User: Which surface of large ribosomal subunit protein uL18 does this 68-residue minibinder cover?

Target: MSGFKSSEKRRQSRLSRKVRLRKKIKGTEERPRLAIFRSSKHIYAQLIDDTSHSVICASSTCAKDFESEGSTGNVLSAKKVGETLGERAKAKGFHKVVFDKGGFRYHGRVKALADAAREAGLEF

Starting binder: SEEQARRFIRFIIRLLDAGLLNIKAVADFIADQREFRRALREYIRENGEPTPAAKALYELVKRAEEQQ

Computed backbone of the complex, before any changes:
């Protein structure tokens, strides 16, 4: 039964690859996207509604009033960013998000930020 | 992606205009990433009247890039 559909399998496989190559994590008003960007010295996170292109809230080591104990490029600073993001999100009534680590590894500062956001009450 | 970088640059400039971000920290952050540097350059070129913060950011990013 499936043998005659070999060309259909290949077409479906090509379509799946095309979808994967274009696959984008998207946030909505109900479940916004938690996007993370980092550099050697800084980390930035935002909740964004991709349908309206609106940033709901943000947190970063680049904030004018950010207080670091030492480096802004360490795990402790990333944790503070995640805590603040979670608190701001909850203050605006957001609980569930979709995590987008933007091609960065789920490790070190990225993990610390995500874990702190979860501890602050975000679900993802 | 280039679309995400363009959106990020526009948002960051709004936050700088509102006085919420440390411009030197932002410049270092942007200078570290090729896509963000390109998006900022495009923003300046395409805007007929960039704000003073946007112009200052661009100059700081260029200087930070030269230190790399």
């Amino acid at each position: 039964m499936s043998g005659f559909k070999s060309s259909e399998k290949r077409r479906q496989s090509r379509l799946s690859r095309k979808v994967r190559l274009r696959k984008k994590i998207k946030g909505t008003e109900e479940r916004p996207r938690l996007a993370i960007f980092r550099s050697s010295k800084h980390i930035y996170a935002q909740l964004i509604d991709d349908t309206s292109h609106s940033v709901i809230c943000a947190s970063s080591t680049c904030a004018k009033d950010f207080e670091s104990e030492g480096s802004t490029g360490n795990v402790l600073s990333a944790k503070k960013v995640g805590e603040t993001l979670g608190e701001r999100a909850k203050a605006k009534g957001f609980h569930k998000v979709v995590f987008d680590k933007g091609g960065f590894r789920y490790h070190g500062r990225v993990k610390a930020l995500a874990d702190a956001a979860r501890e602050a009450g975000l679900e993802f | 992606s280039e679309e995400q970088a363009r959106r990020f640059i526009r948002f960051i400039i709004r936050l700088l205009d509102a006085g919420l971000l440390n411009i030197k920290a932002v410049a270092d952050f942007i200078a570290d990433q090729r896509e963000f540097r390109r998006a900022l350059r495009e923003y300046i070129r395409e805007n007929g009247e960039p704000t003073p913060a946007a112009k200052a950011l661009y100059e700081l990013v260029k200087r930070a890039e030269e230190q790399q």

Reply: It covers a face of beta strands and the adjoining loops. Binder F8 and F29 lie against the target's aromatic F37 and Y44, while a binder loop pairs its backbone with target C62 and K64. All structures and outcomes here are computed rather than measured, with each effect drawn from comparing predicted interfaces.

User: What does F11V do in the first helix?

Reply: Predicted affinity is about unchanged, so the starting binder stays. Phenylalanine reaches target Y44, V55 and A58, whereas valine keeps only V55. Binder L21 gains contact with target C62. The large ring appears dispensable.

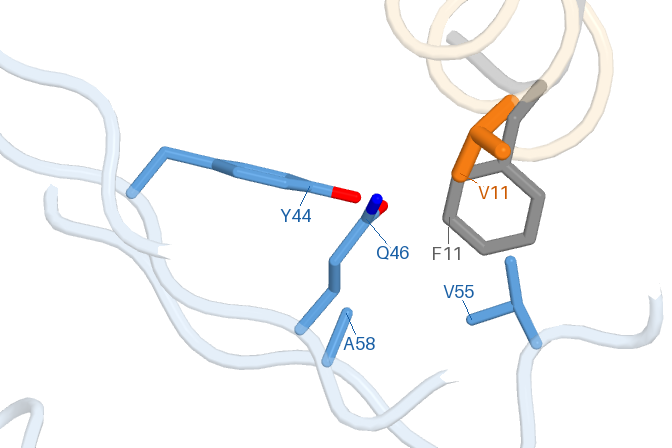
F11V beside target Y44, V55 and A58, with the old side chain gray, the new one orange and target residues blue. These views use one predicted model apiece and draw its polar contacts as dashes; only those that persist from model to model count as bonds in the text.

User: How about F8R, D28P and D32N together?

Reply: Predicted affinity decreases sharply, and the candidate cannot be placed reliably. The edits replace the ring against target F37 and Y44, put proline in the second helix and alter the hydrogen-bond partner of target S40. Any of these could contribute.

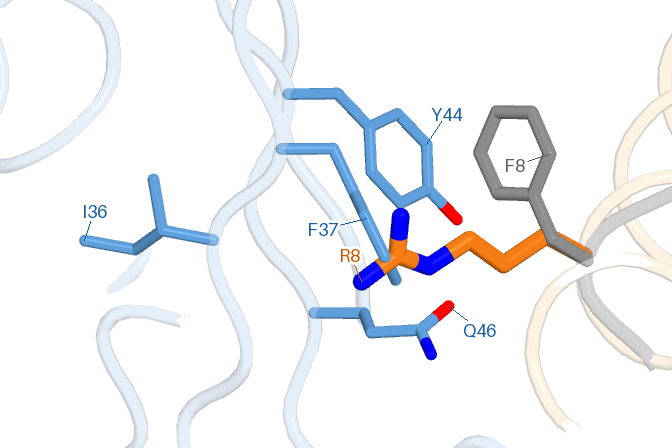
F8R laid onto the earlier pose, near target F37 and Y44.

User: And F29Q alone?

Reply: This edit decreases predicted affinity. From the second helix, phenylalanine spans target F37, R38, S39, H42, Y44 and C62. Glutamine only touches H42 and hydrogen-bonds to S39. The binder shifts, and its R7 loses target H53. A polar amide seems a poor substitute for that broad nonpolar contact.

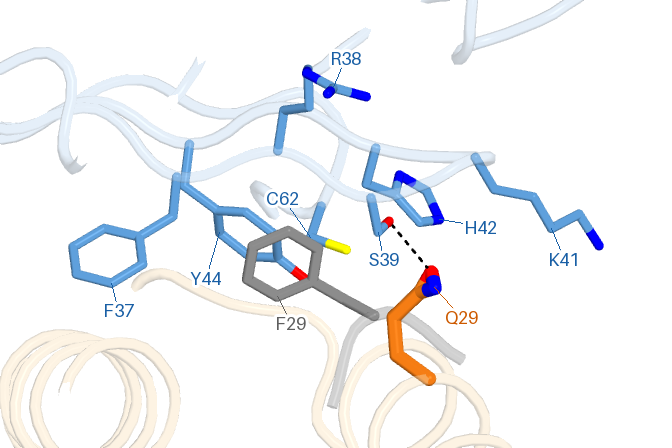
F29Q among target F37, S39, H42 and Y44.

User: What comes of R7F, N22G and F36Y?

Reply: Together they decrease predicted affinity. Binder position 7 trades a salt bridge with target D50 and a hydrogen bond to H53 for nonpolar contact with I48 and V55. Binder G22 keeps the backbone bond to target C62, and Y36 still meets target F37. Lost polar contacts or a looser loop might be responsible.

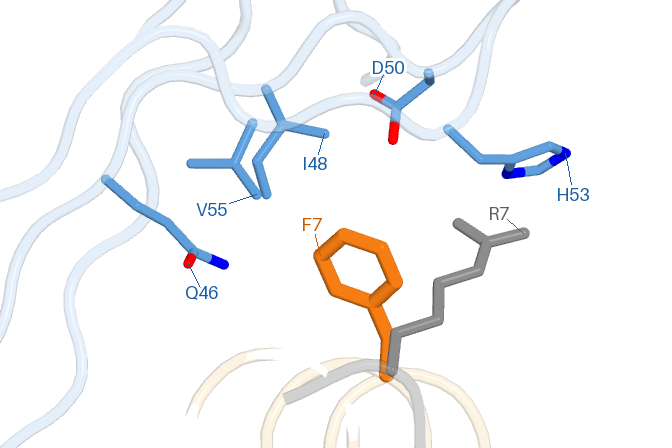
R7F near target I48, D50, H53 and V55.

User: What about F8L, L20I and L21A?

Reply: Predicted affinity decreases, with no dependable binding arrangement. Originally, binder F8 rests on target F37 and Y44, L20 bonds through its backbone to target K64, and L21 grazes that target loop. Smaller side chains at 8 and 21 may leave gaps, but their effects are not separated.

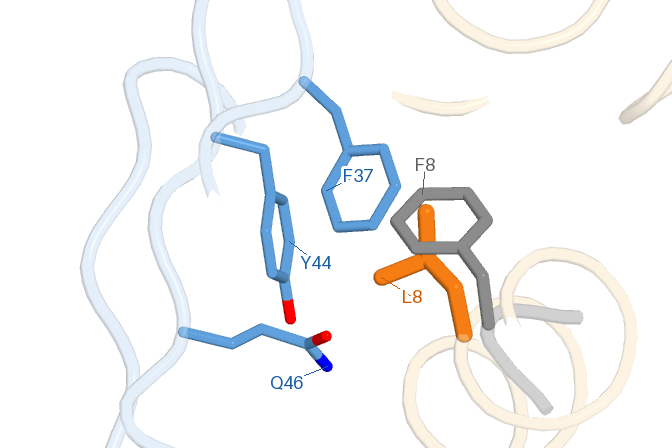
F8L beside target F37, Y44 and Q46.

User: Does Q33R change anything?

Reply: It decreases predicted affinity. In this binder loop, both residues hydrogen-bond to the backbone of target R38, so the contacts do not explain the loss.

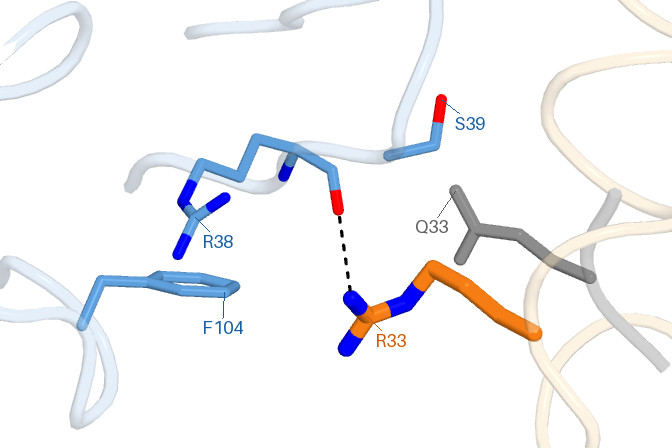
Q33R near target R38, S39 and F104.

User: How does a candidate with G19Q, D28Y and Q33Y fare?

Reply: There is a large decrease in predicted affinity, and its placement is uncertain. Binder G19 and D28 originally just brush target K64 and K41, respectively, while Q33 bonds to target R38. Added bulk or the loss of a flexible loop glycine could disturb the fit.

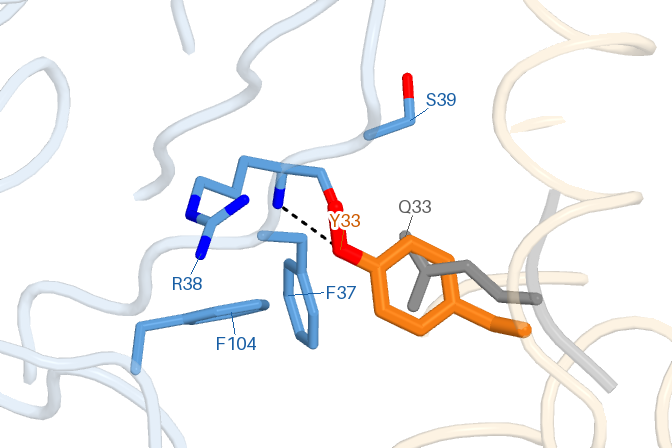
Q33Y beside target F37, R38 and S39.

User: What happens with D32L?

Reply: Predicted affinity decreases, and no trustworthy pose emerges. The aspartate, at the end of the second helix, touches target S39 and hydrogen-bonds to S40. Leucine's side chain cannot form that bond, which probably matters beside this polar loop.

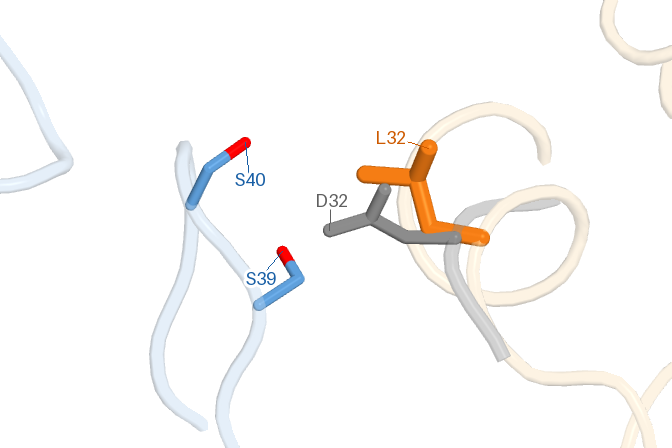
D32L beside target S39 and S40.

User: And F8Y, G19L and F29Y?

Reply: Predicted affinity decreases greatly, leaving the new contacts unresolved. Both binder rings facing target F37 and Y44 gain hydroxyls, which can be costly to bury, but replacing the loop glycine could also be the cause.

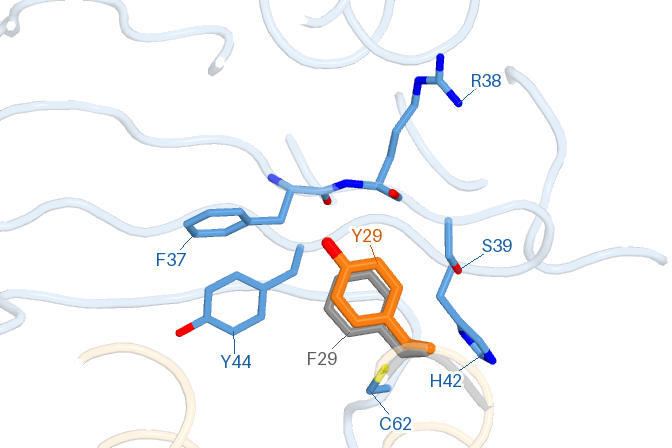
F29Y laid onto the earlier pose, among target F37, H42 and Y44.

User: What does L20V do?

Reply: Predicted affinity holds roughly steady, and the edit is not kept. The bond to target K64 persists, and binder L21 gains contact with target C62. Position 20 binds through its backbone, which may explain the tolerance.

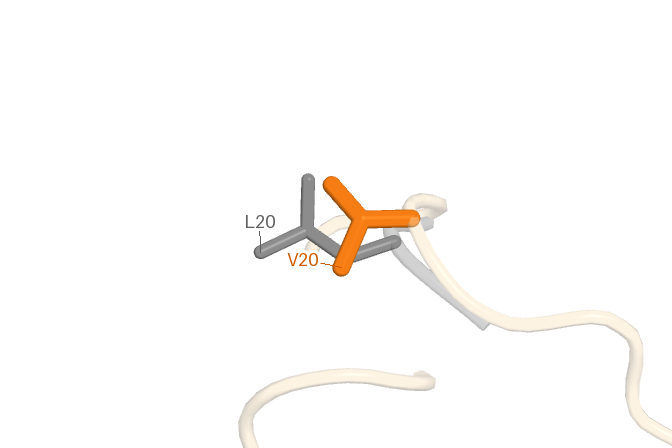
L20V, with no target residue close enough to draw.

User: What about D32N by itself?

Reply: It brings a steep decrease in predicted affinity, without a reliable pose. Asparagine is similar in size to aspartate but neutral, with a hydrogen-bond donor replacing one oxygen. Taken with D32L, this suggests that target S39 and S40 prefer a carboxylate. This edit could also account for the earlier combination that contains it.

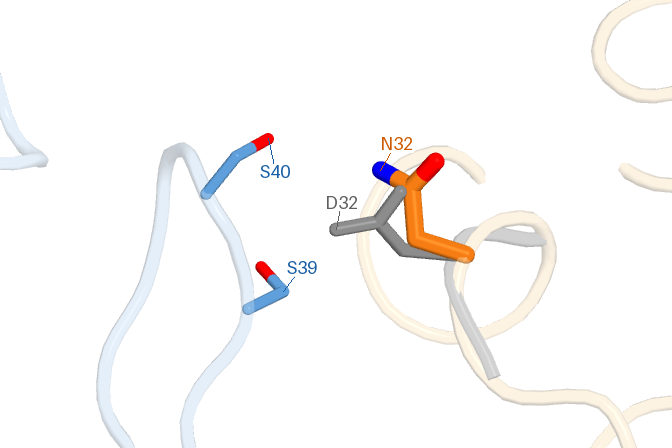
D32N laid onto the earlier pose, beside target S39 and S40.

User: And N22D?

Reply: Predicted affinity increases, making this candidate the best design so far. The loop's backbone bond to target C62 is unchanged, so the contacts offer no direct explanation. The new negative charge might complement nearby target K64.

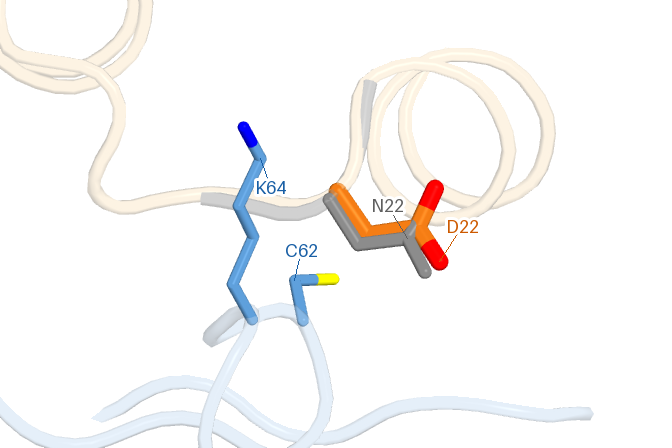
N22D near target C62 and K64.

User: Building on that, what do A25R, D28E and F36Y do?

Reply: They increase predicted affinity, and all carry forward. Binder R25 keeps alanine's contacts with target H42 and C62 and adds hydrogen bonds to the backbone of T61, A63 and F66. Arginine's reach and donor groups suit exposed loop carbonyls. Binder E28 bonds to target H42, where D28 has no steady partner, and Y36 stays on target F37.

Elsewhere, binder G19 and D22 engage target K64, while Q33 loses its bond to target R38. The added bonds plausibly help, though no single edit can be credited.

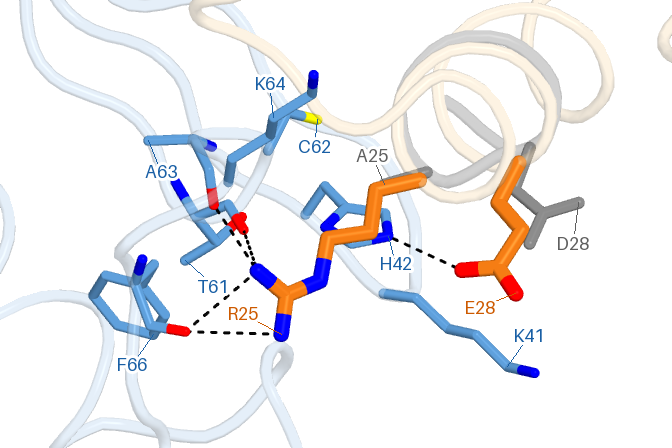
A25R and D28E with target H42, T61, C62, A63 and F66.

User: How about F11L, E28D and Q33G?

Reply: For this candidate, predicted affinity decreases. Binder L11 still touches target V55, but the shorter D28 loses the bond to target H42, and G33 gives up contact with target S39. Reduced reach at either position may contribute.

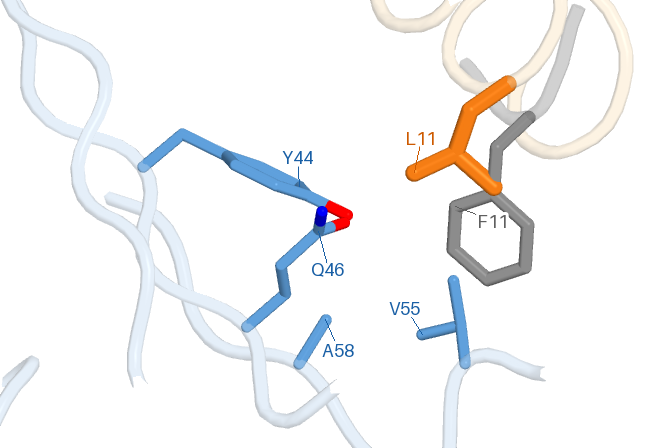
F11L beside target Y44, V55 and A58.

User: What does Q4E do?

Reply: It leaves predicted affinity about level and is not retained. Glutamine only skims target R33, whereas glutamate forms a salt bridge with it and touches F37. Repulsion from target D100 and a lost bond between binder G19 and target K64 may offset that gain.

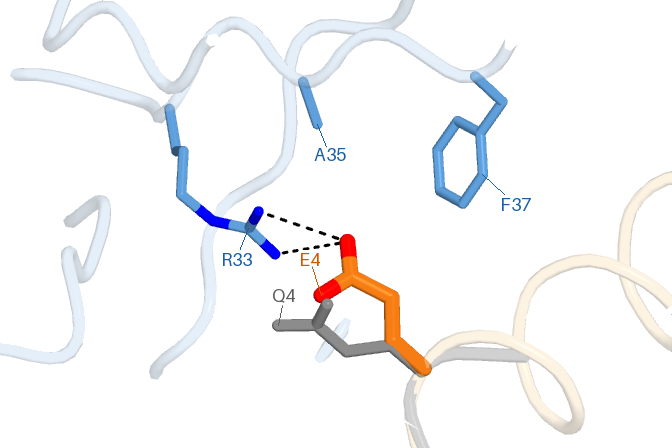
Q4E near target R33, A35 and F37.

User: And R7L?

Reply: Predicted affinity increases, so L7 joins the best design so far. Arginine rests against target H53 and hydrogen-bonds to it, while leucine hardly reaches it. However, binder Q4 gains a bond to target R33. Removing a positive charge, which sits near R33 in the starting complex, may be the benefit.

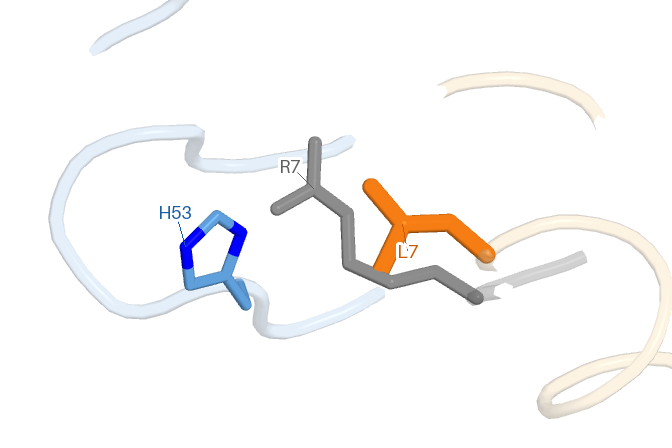
R7L beside target H53.

User: What follows from L7R, L15E and D32E?

Reply: A decrease in predicted affinity follows. Binder R7 regains target H53, E15 replaces nonpolar contact with a hydrogen bond to target Y44, and E32 keeps the bonds to target S40 but leaves S39. Binder F29 also loses target I43 and Y44. Undoing R7L probably contributes, so the effect of either glutamate is unclear.

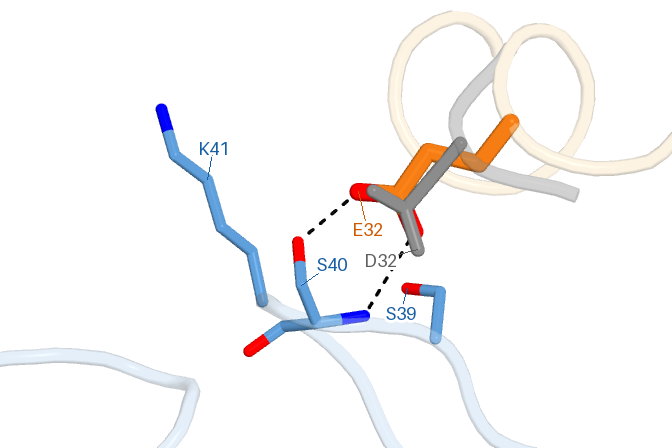
D32E near target S39, S40 and K41.

User: What about Q4D, F11N and F29L?

Reply: This combination increases predicted affinity and is kept. Binder D4 turns a hydrogen bond with target R33 into a salt bridge, though it lies near the target's acidic D50 and D100. Binder N11 gives up target I48, keeps V55 and hydrogen-bonds to Y44. Binder L29 retains target R38, S39, H42 and C62 but releases F37, I43 and Y44.

Elsewhere, binder E28 gains a salt bridge with target K41 and Y36 bonds to the backbone of target R38, while D32 loses a bond to target S40. Smaller side chains may let the helices settle differently, but the gain belongs to the set.

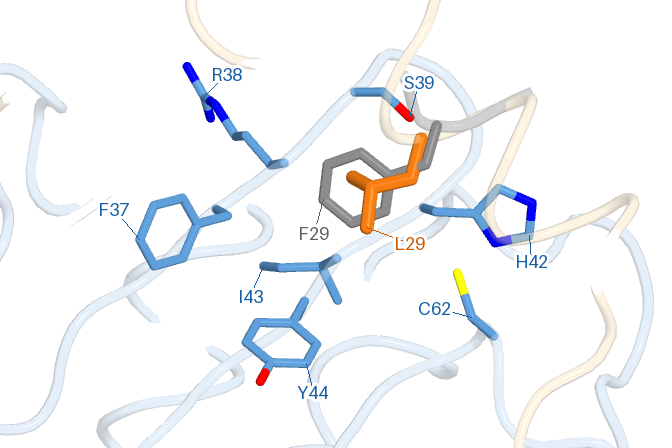
F29L among target F37, R38, S39, H42, Y44 and C62.

User: What does R38E in the binder's third helix do?

Reply: Predicted affinity stays much the same, so arginine remains. Neither side chain contacts the target consistently. A salt bridge appears between binder E3 and target K24, with no evident benefit.

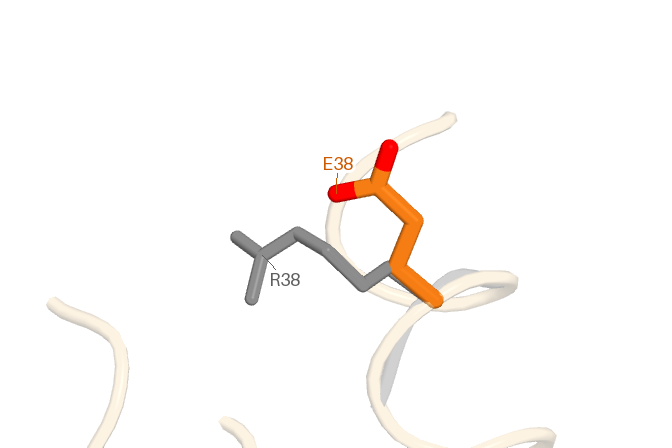
Binder R38E, with no target residue close enough to draw.

User: Which design is best overall?

Reply: It is the candidate carrying Q4D, R7L, F11N, N22D, A25R, D28E, F29L and F36Y. Its predicted affinity increases greatly over the start, and its interface is modelled with confidence.

Final binder: SEEDARLFIRNIIRLLDAGLLDIKRVAELIADQREYRRALREYIRENGEPTPAAKALYELVKRAEEQQ

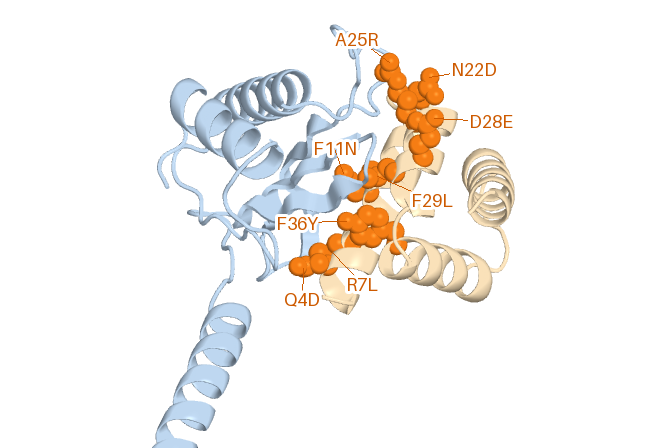
The final complex, with the target pale blue, the binder pale orange and side chains that differ from the start as orange spheres.

User: What does this target want from a binder?

Reply: The predictions favor a nonpolar center bordered by well-placed polar groups. In the center, aromatic F8 and Y36 of the binder cover target F37, F8 and I12 meet target Y44, and L21, V26 and L29 gather around target C62. Binder position 29 accommodates phenylalanine or, alongside other edits, leucine, and position 11 needs no ring.

At the border, they favor aspartate at binder positions 22 and 32 and leucine over arginine at 7, each supported by a single edit. Combined edits support binder R25 reaching the target's loop backbone, E28 meeting target K41 and H42, and D4 pairing with target R33. The backbone bonds from binder positions 20 and 22 persist in the best design.

The predictions argue against neutralizing binder D32, placing glutamine at 29 or placing arginine at 33. Replacing binder F8 or G19 also looks risky, although that evidence comes only from combined edits.